# Side-chain substitutions in a minibinder for an ImmA/IrrE peptidase

The target is an ImmA/IrrE family metallo-endopeptidase from Streptococcus.

Target sequence: MSELYTKIWKQAHQEIYSFIKMTKMKAEHYTFENYFNYIVEKNKIKVMSHHFENNLILGITMIDSLGTSISYESSNIETRQNFTKCHELGHLILKHNGGVFTELQKNHTPIEIEADFFASIIMAPDIVLLYKILYMKATYKQLIQDLKISNQALTIRLNYFLQTYSTKTKTEIHEIIDNYKRHTHSKNEITDLLNESKEFIIKNYQNILVDEAELIDYYTDNFDFFTNQDLPILSEKRIQKYIKQKHSKISTWAYYDKGNTIWYAWNTTKLSQEKAFKMVKSLHLLKQIKTSM

Starting binder sequence: MSEKIKELAKKAKELNKRISGDEENAEEVAEALAKWLESEPGSEESRERLKELVKLLFGYPMRDEKSSKEQEELLNEAFRYKKER

In silico complex, binder last:
Amino acid sequence: MSELYTKIWKQAHQEIYSFIKMTKMKAEHYTFENYFNYIVEKNKIKVMSHHFENNLILGITMIDSLGTSISYESSNIETRQNFTKCHELGHLILKHNGGVFTELQKNHTPIEIEADFFASIIMAPDIVLLYKILYMKATYKQLIQDLKISNQALTIRLNYFLQTYSTKTKTEIHEIIDNYKRHTHSKNEITDLLNESKEFIIKNYQNILVDEAELIDYYTDNFDFFTNQDLPILSEKRIQKYIKQKHSKISTWAYYDKGNTIWYAWNTTKLSQEKAFKMVKSLHLLKQIKTSM
Amino acid sequence: MSEKIKELAKKAKELNKRISGDEENAEEVAEALAKWLESEPGSEESRERLKELVKLLFGYPMRDEKSSKEQEELLNEAFRYKKER
């Protein structure tokens, strides 16, 4: 594996695994769109399209003091547009210098190769591939449909994915992928390889830490009401203090009943204190019903 | 340099000057377009010159949609000319 791929592999998985954990995204419903839309909204990215003759210019990223814009070729098929969106986002996430980045159909520079590696991983992260192939028994065609990825892009992605976790030769890996593409329904070599590697793949996912400030900001920005069942660290005084200092519109409080404490937070511009109290009380009642069964 | 290349470069200069308000950038656009059109189709030089042209055309924070469409149409005329070579 190249040093360049390994560098981007680490950066992309830090991004996507943090997102998956923060949002509690389920692997069975994974597409790149959830992450893409989150980053676009968070960074106020303007997403637009262009149409140039011959389709030579697949995408453009524009980064300046006023913000970031991403443009993609509108006449390309959806899966090409999907890859382009992830590629162009890569220039922002990987912090590429230059201000304007132009994706052409064949990339030769390190910066464009890095963005391709980033896009490939965001389209189909290691943990998602493991889950779909090994646990959901997805066929190659089902992966294309579920992940909204092209045949060529998925073949390339699977080559890098399997090479990361196997000592097999490139030729052997190509044969394993070709056999998987032929959709045999019995146990096959890709399943065997993934069973041998699953502990490493899962450990890589488990080891990714979510930034506490980003996690808190995600909840305060996206929910009008939440509790320490949703965000366990909400029960900590330091987190309550952080919210008070950083998010003036969010209040936190504790609901206490017979030794049970539920910490809760609400957006004071959307919910009254009385309404938030009713909401936490209802959650407490439902929890008592569930546990008494 | 062909008369068509001179024509396209002049159109690009005038359009970019209106959009950007920057005479020096408009001159750079004209030069970049001409150099790209003169370069060998499919070469690494041609790819790099196209990237530079796109950087000059789209590196502005202030673009209105109508002016952007005019730029797109002009660039498409340039693509069609370069394809014929």

All structures and binding effects here are model predictions, and experiments might show otherwise.

## 1. Mutant F79I

What happens when Phe79, in helix 4 of the starting binder, becomes isoleucine?

Result: The substitution is predicted to strengthen binding greatly. Phe79 lies against target loop residues Phe52, Asn54 and Ile57, whereas Ile79 meets Phe52, Glu53 and Leu56. Binder Lys83 also gains a hydrogen bond to target Asn54. The smaller side chain may fit this loop more comfortably. This mutant becomes the baseline.

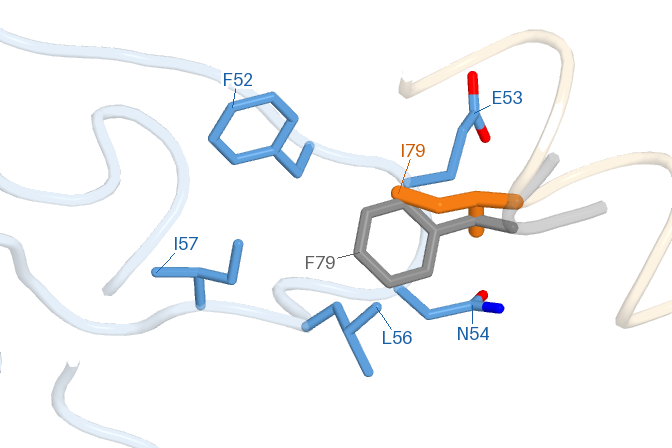
F79I, with the old side chain gray, the new one orange, and target Phe52, Glu53, Asn54, Leu56 and Ile57 blue. These views use one predicted model apiece and draw its polar contacts as dashes; the text follows the consensus of the predictions, so the two can differ.

## 2. Mutant E72I

How does isoleucine compare with Glu72 in binder helix 4?

Result: The predicted effect is neutral, so the baseline stays. A hydrogen bond to the backbone of target His51 disappears, but Ile72 still touches target Phe52, as binder Phe58 now does too. The nonpolar contact may offset the lost bond.

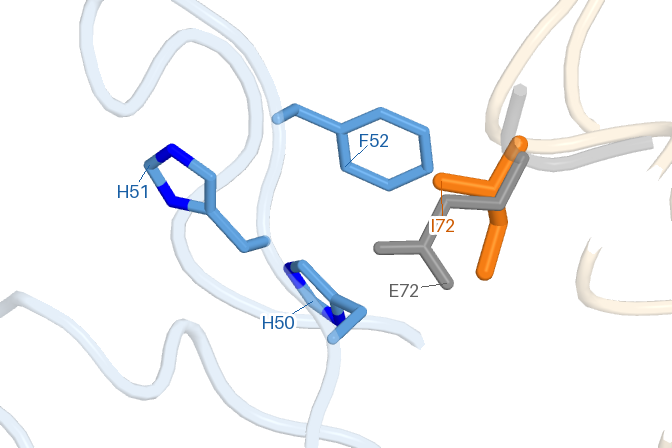
E72I beside target His50, His51 and Phe52.

## 3. Mutant M62V

What follows from shortening the binder's loop residue Met62 to valine?

Result: The mutant ties with the baseline in silico and is set aside. Methionine only grazes target Leu66, and valine makes no lasting contact, so little seems to be at stake.

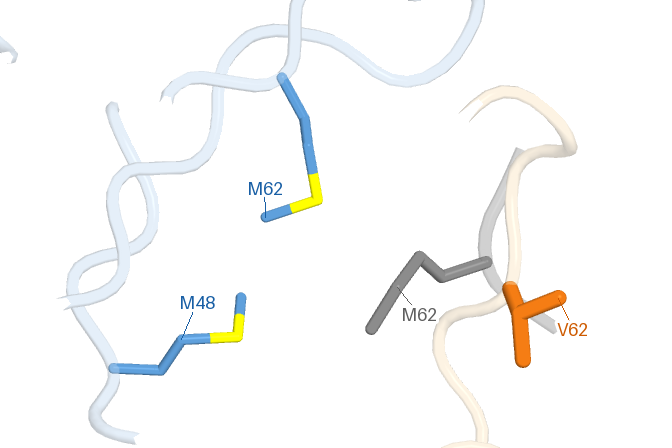
Binder substitution M62V with the target's Met48 and Met62.

## 4. Mutant V54W

How does the binder fare with tryptophan replacing Val54 in helix 3?

Result: The substitution is computed to be highly unfavorable and is dropped. Val54 rests on target strand residues Ile60 and Thr102. With tryptophan, the binder cannot be placed reliably, suggesting that the large indole has no room against these strands.

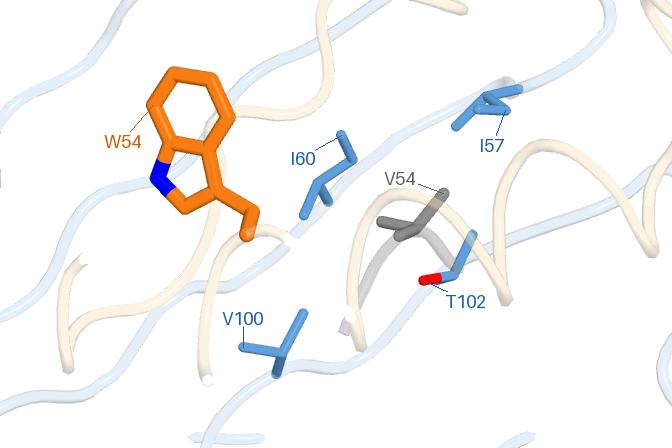
V54W overlaid on the baseline pose, with target Ile57, Ile60, Val100 and Thr102.

## 5. Mutant K83E

What does reversing the charge of Lys83 in binder helix 4 do?

Result: Predicted binding is about the same, and the baseline stands. Lysine hydrogen-bonds to target Asn54, which glutamate only brushes, while binder Pro61 gains contact with target Asp64. The bond to Asn54 appears dispensable.

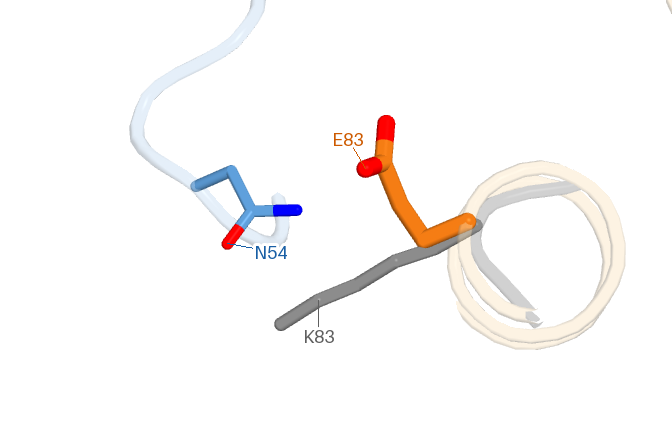
K83E next to target Asn54.

## 6. Mutant I79H

What is the effect of histidine in place of binder Ile79?

Result: The two are level by the score, and isoleucine stays. His79 keeps contact with target Leu56 and trades packing against Phe52 and Glu53 for a hydrogen bond to the Glu53 backbone. Binder Glu72 and Leu75 gain contacts with target His51 and Leu56, respectively. These gains plausibly balance the lost packing.

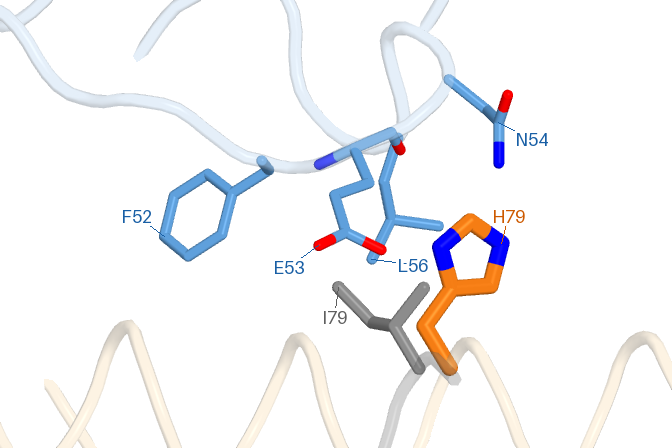
I79H among target Phe52, Glu53, Asn54 and Leu56.

## 7. Mutant G42D

What happens when Gly42, in a binder loop, becomes aspartate?

Result: The mutant outperforms the baseline in silico. Glycine has no persistent target contact, but Asp42 forms a salt bridge with target Lys106, and binder Glu72 settles against target His51. The new charge pair is the likely source of the gain. Asp42 joins Ile79 in the baseline.

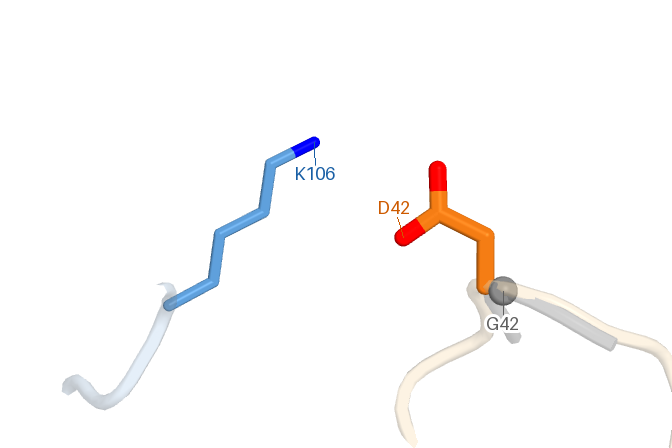
G42D with target Lys106.

## 8. Mutant P61A

How does alanine compare with the binder's loop residue Pro61?

Result: The substitution is computed to be neutral and is not kept. Proline skims target Asp64 and Leu66. Alanine, which has the backbone NH that proline lacks, makes a backbone hydrogen bond to Asp64, and binder Phe58 shifts from target Met62 to Phe52. The rearrangement apparently brings no net benefit.

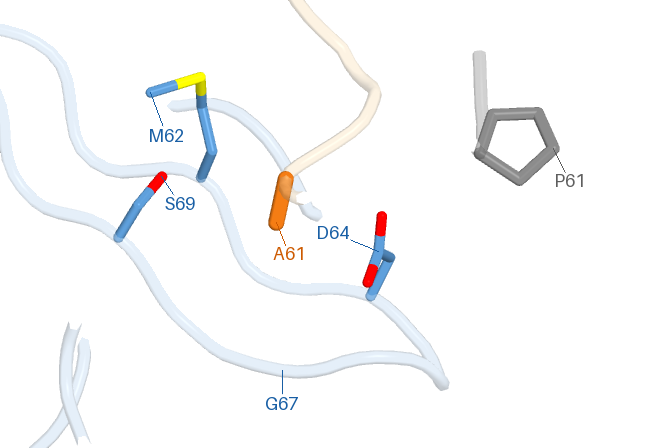
P61A, with the old binder overlaid on the new pose, near target Met62, Asp64, Gly67 and Ser69.

## 9. Mutant K83N

What comes of exchanging binder Lys83 for an uncharged asparagine?

Result: Binding is predicted to change little, so lysine remains. The hydrogen bond to target Asn54 gives way to a glancing contact. As with glutamate, the design seems not to depend on that bond.

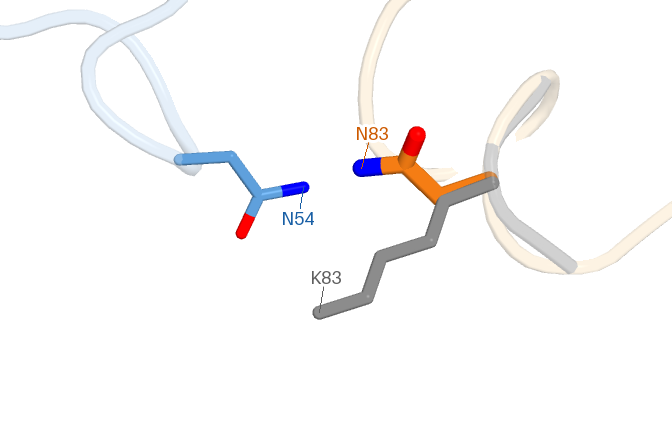
K83N next to target Asn54.

## 10. Mutant V54Y

What does tyrosine do in place of binder Val54?

Result: The predicted effect is strongly negative, and valine stays. Where valine sits against target Ile60 and Thr102, tyrosine leaves the binder without a dependable bound arrangement. Tryptophan behaves alike, which points to a space too tight for large aromatic rings.

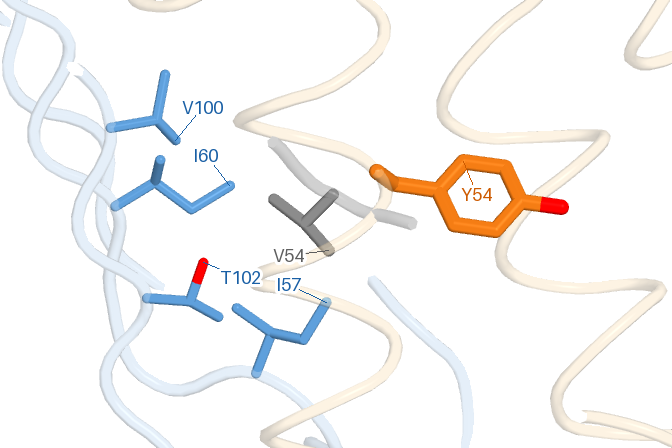
V54Y overlaid on the baseline pose, with target Ile57, Ile60, Val100 and Thr102.

## 11. Mutant I79K

How does the binder respond when Ile79 becomes lysine?

Result: This mutant is far inferior by the score and is discarded. Isoleucine contacts target Phe52, Glu53 and Leu56, while the lysine mutant's placement is too uncertain to assign contacts. Since histidine is tolerated, the trouble is probably a long, charged side chain beside nonpolar residues, more than polarity itself.

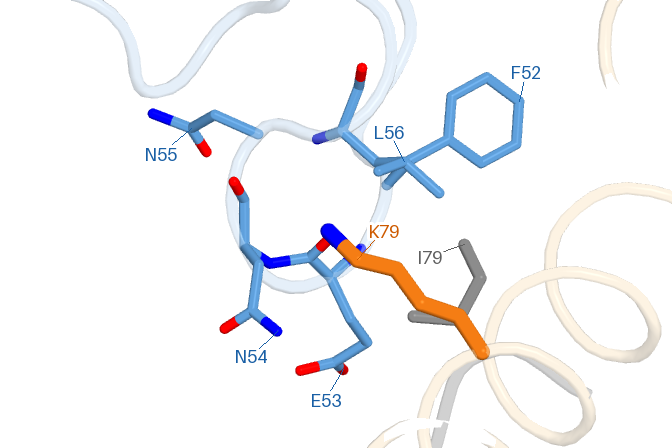
I79K overlaid on the baseline pose, with target residues Phe52 through Leu56.

## 12. Mutant F58D

What follows when Phe58 in binder helix 3 becomes aspartate?

Result: The substitution is predicted to weaken binding and is not adopted. Phenylalanine leans on target Met62. Aspartate touches target Val100 instead and lies near the negative charge of target Asp64. Binder Val54 also loses contact with target Thr102. Repulsion and lost packing likely outweigh a new hydrogen bond from the backbone of binder Arg63 to target Lys46.

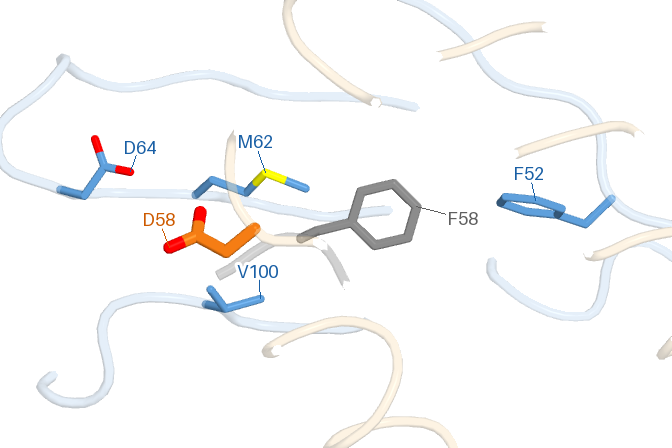
F58D among target Phe52, Met62, Asp64 and Val100.

## 13. Mutant N76L

How does leucine compare with Asn76 in binder helix 4?

Result: It underperforms by a wide margin in silico, so asparagine stays. Asn76 hydrogen-bonds to the target backbone at His51 and Glu53 and nestles against Phe52 and Glu53. No trustworthy complex emerges with leucine. Its side chain is similar in size but cannot form those bonds, which probably explains the loss.

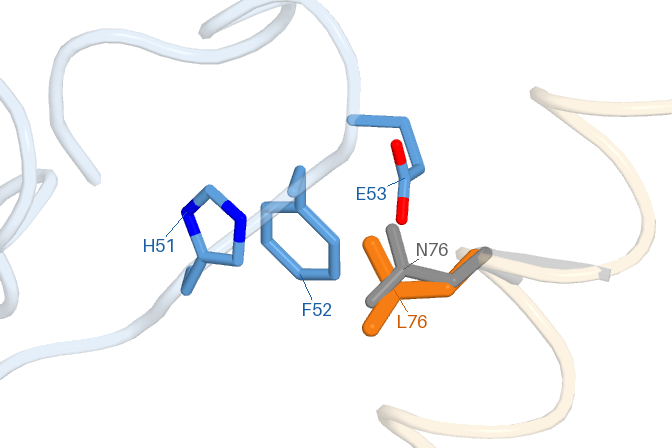
N76L overlaid on the baseline pose, with target His51, Phe52 and Glu53.

## 14. Mutant K51E

What does reversing the charge of Lys51 in binder helix 3 do?

Result: The reversal is computed to be very unfavorable and is dropped. Glutamate preserves the contact with target Leu104 but loses lysine's hydrogen bond to target Asn107. The salt bridge from binder Asp42 to target Lys106 also disappears, suggesting a wider disturbance along this target loop.

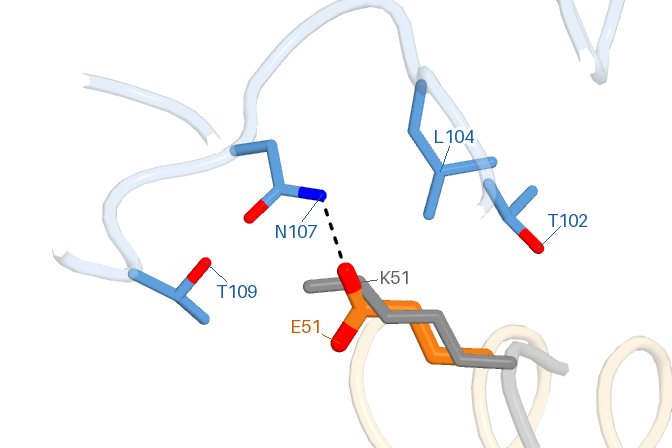
K51E near target Thr102, Leu104, Asn107 and Thr109.

## 15. Mutant I79F

What happens if binder Ile79 returns to phenylalanine now that Asp42 is present?

Result: The predicted effect is negative, and Ile79 is retained. The ring keeps target Phe52 and Leu56 as neighbors but exchanges Glu53 for Ile57, and binder Trp36 loses contact with target Leu56. As in the first comparison, phenylalanine's bulk may fit this loop less well.

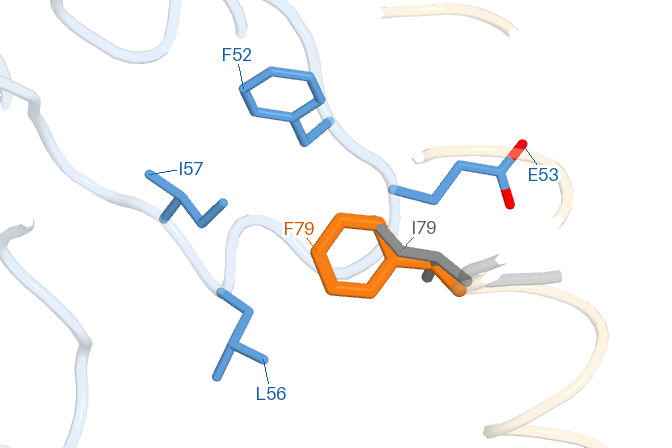
I79F among target Phe52, Glu53, Leu56 and Ile57.

## 16. Mutant K51A

What is the effect of trimming binder Lys51 to alanine?

Result: The substitution is predicted to weaken binding sharply, so lysine stays. Alanine gives up target Leu104 and Asn107 and scarcely reaches Thr102. The binder also loses the Asp42 salt bridge, Leu50's contact with target Leu104 and Trp36's with target Leu56. New contacts from binder Phe58 to target Phe52 and binder Ile79 to target Asn54 do not compensate. Together with K51E, this suggests that lysine's reach and positive charge support the surrounding interface.

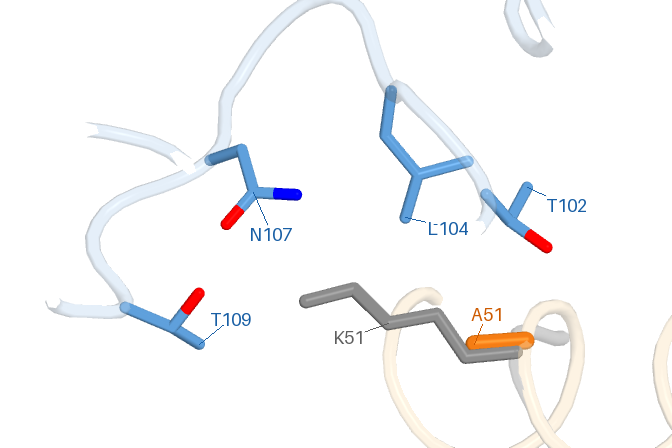
K51A near target Thr102, Leu104, Asn107 and Thr109.

## 17. Mutant S68F

How does the binder fare with phenylalanine replacing Ser68 in helix 4?

Result: The mutant is superior by the score and becomes the baseline. Serine has no consistent partner on the target, whereas Phe68 lies against target Met48, His50 and Met62. Binder Arg63 gains a salt bridge to target Asp64, and binder Lys69 a hydrogen bond to the backbone of target Ser49, though binder Glu72 no longer packs against target His51. Covering the methionine-rich patch with a nonpolar ring plausibly drives the gain.

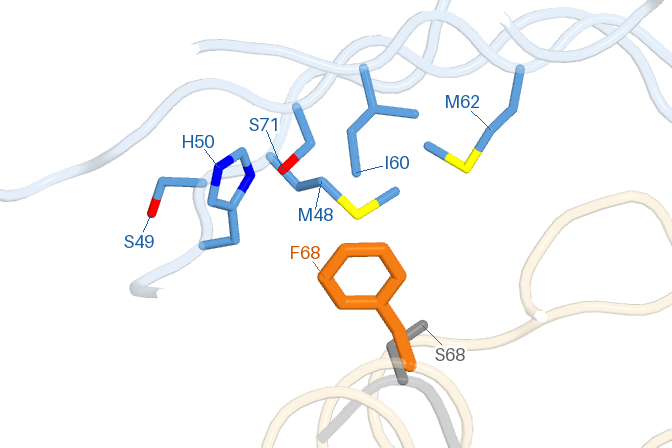
S68F with target Met48, Ser49, His50, Ile60, Met62 and Ser71.

## What the predictions favor

The best design carries G42D, S68F and F79I and far outperforms the starting binder in silico, with a confidently modelled interface.

Final binder sequence: MSEKIKELAKKAKELNKRISGDEENAEEVAEALAKWLESEPDSEESRERLKELVKLLFGYPMRDEKSFKEQEELLNEAIRYKKER

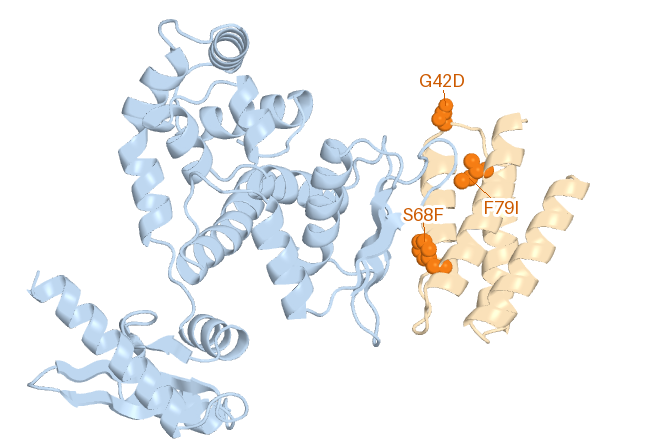
The final complex, with the target pale blue, the binder pale orange and the substituted side chains as orange spheres.

Binder helices 3 and 4 carry the interface. On helix 4, the predictions favor an aromatic ring at 68 for the target's methionine patch, asparagine at 76 for backbone hydrogen bonds, and a medium-sized isoleucine or histidine at 79. On helix 3, they favor a long, positive lysine at 51, a compact valine at 54 and a nonpolar phenylalanine at 58. Aspartate is favored at loop position 42, although its salt bridge to target Lys106 is not among the final model's main contacts. Binder positions 61, 62, 72 and 83 tolerate the substitutions tried.

The predictions argue against large aromatics at binder position 54, lysine or phenylalanine at 79, leucine at 76, glutamate or alanine at 51, and a negative charge at 58 beside target Asp64.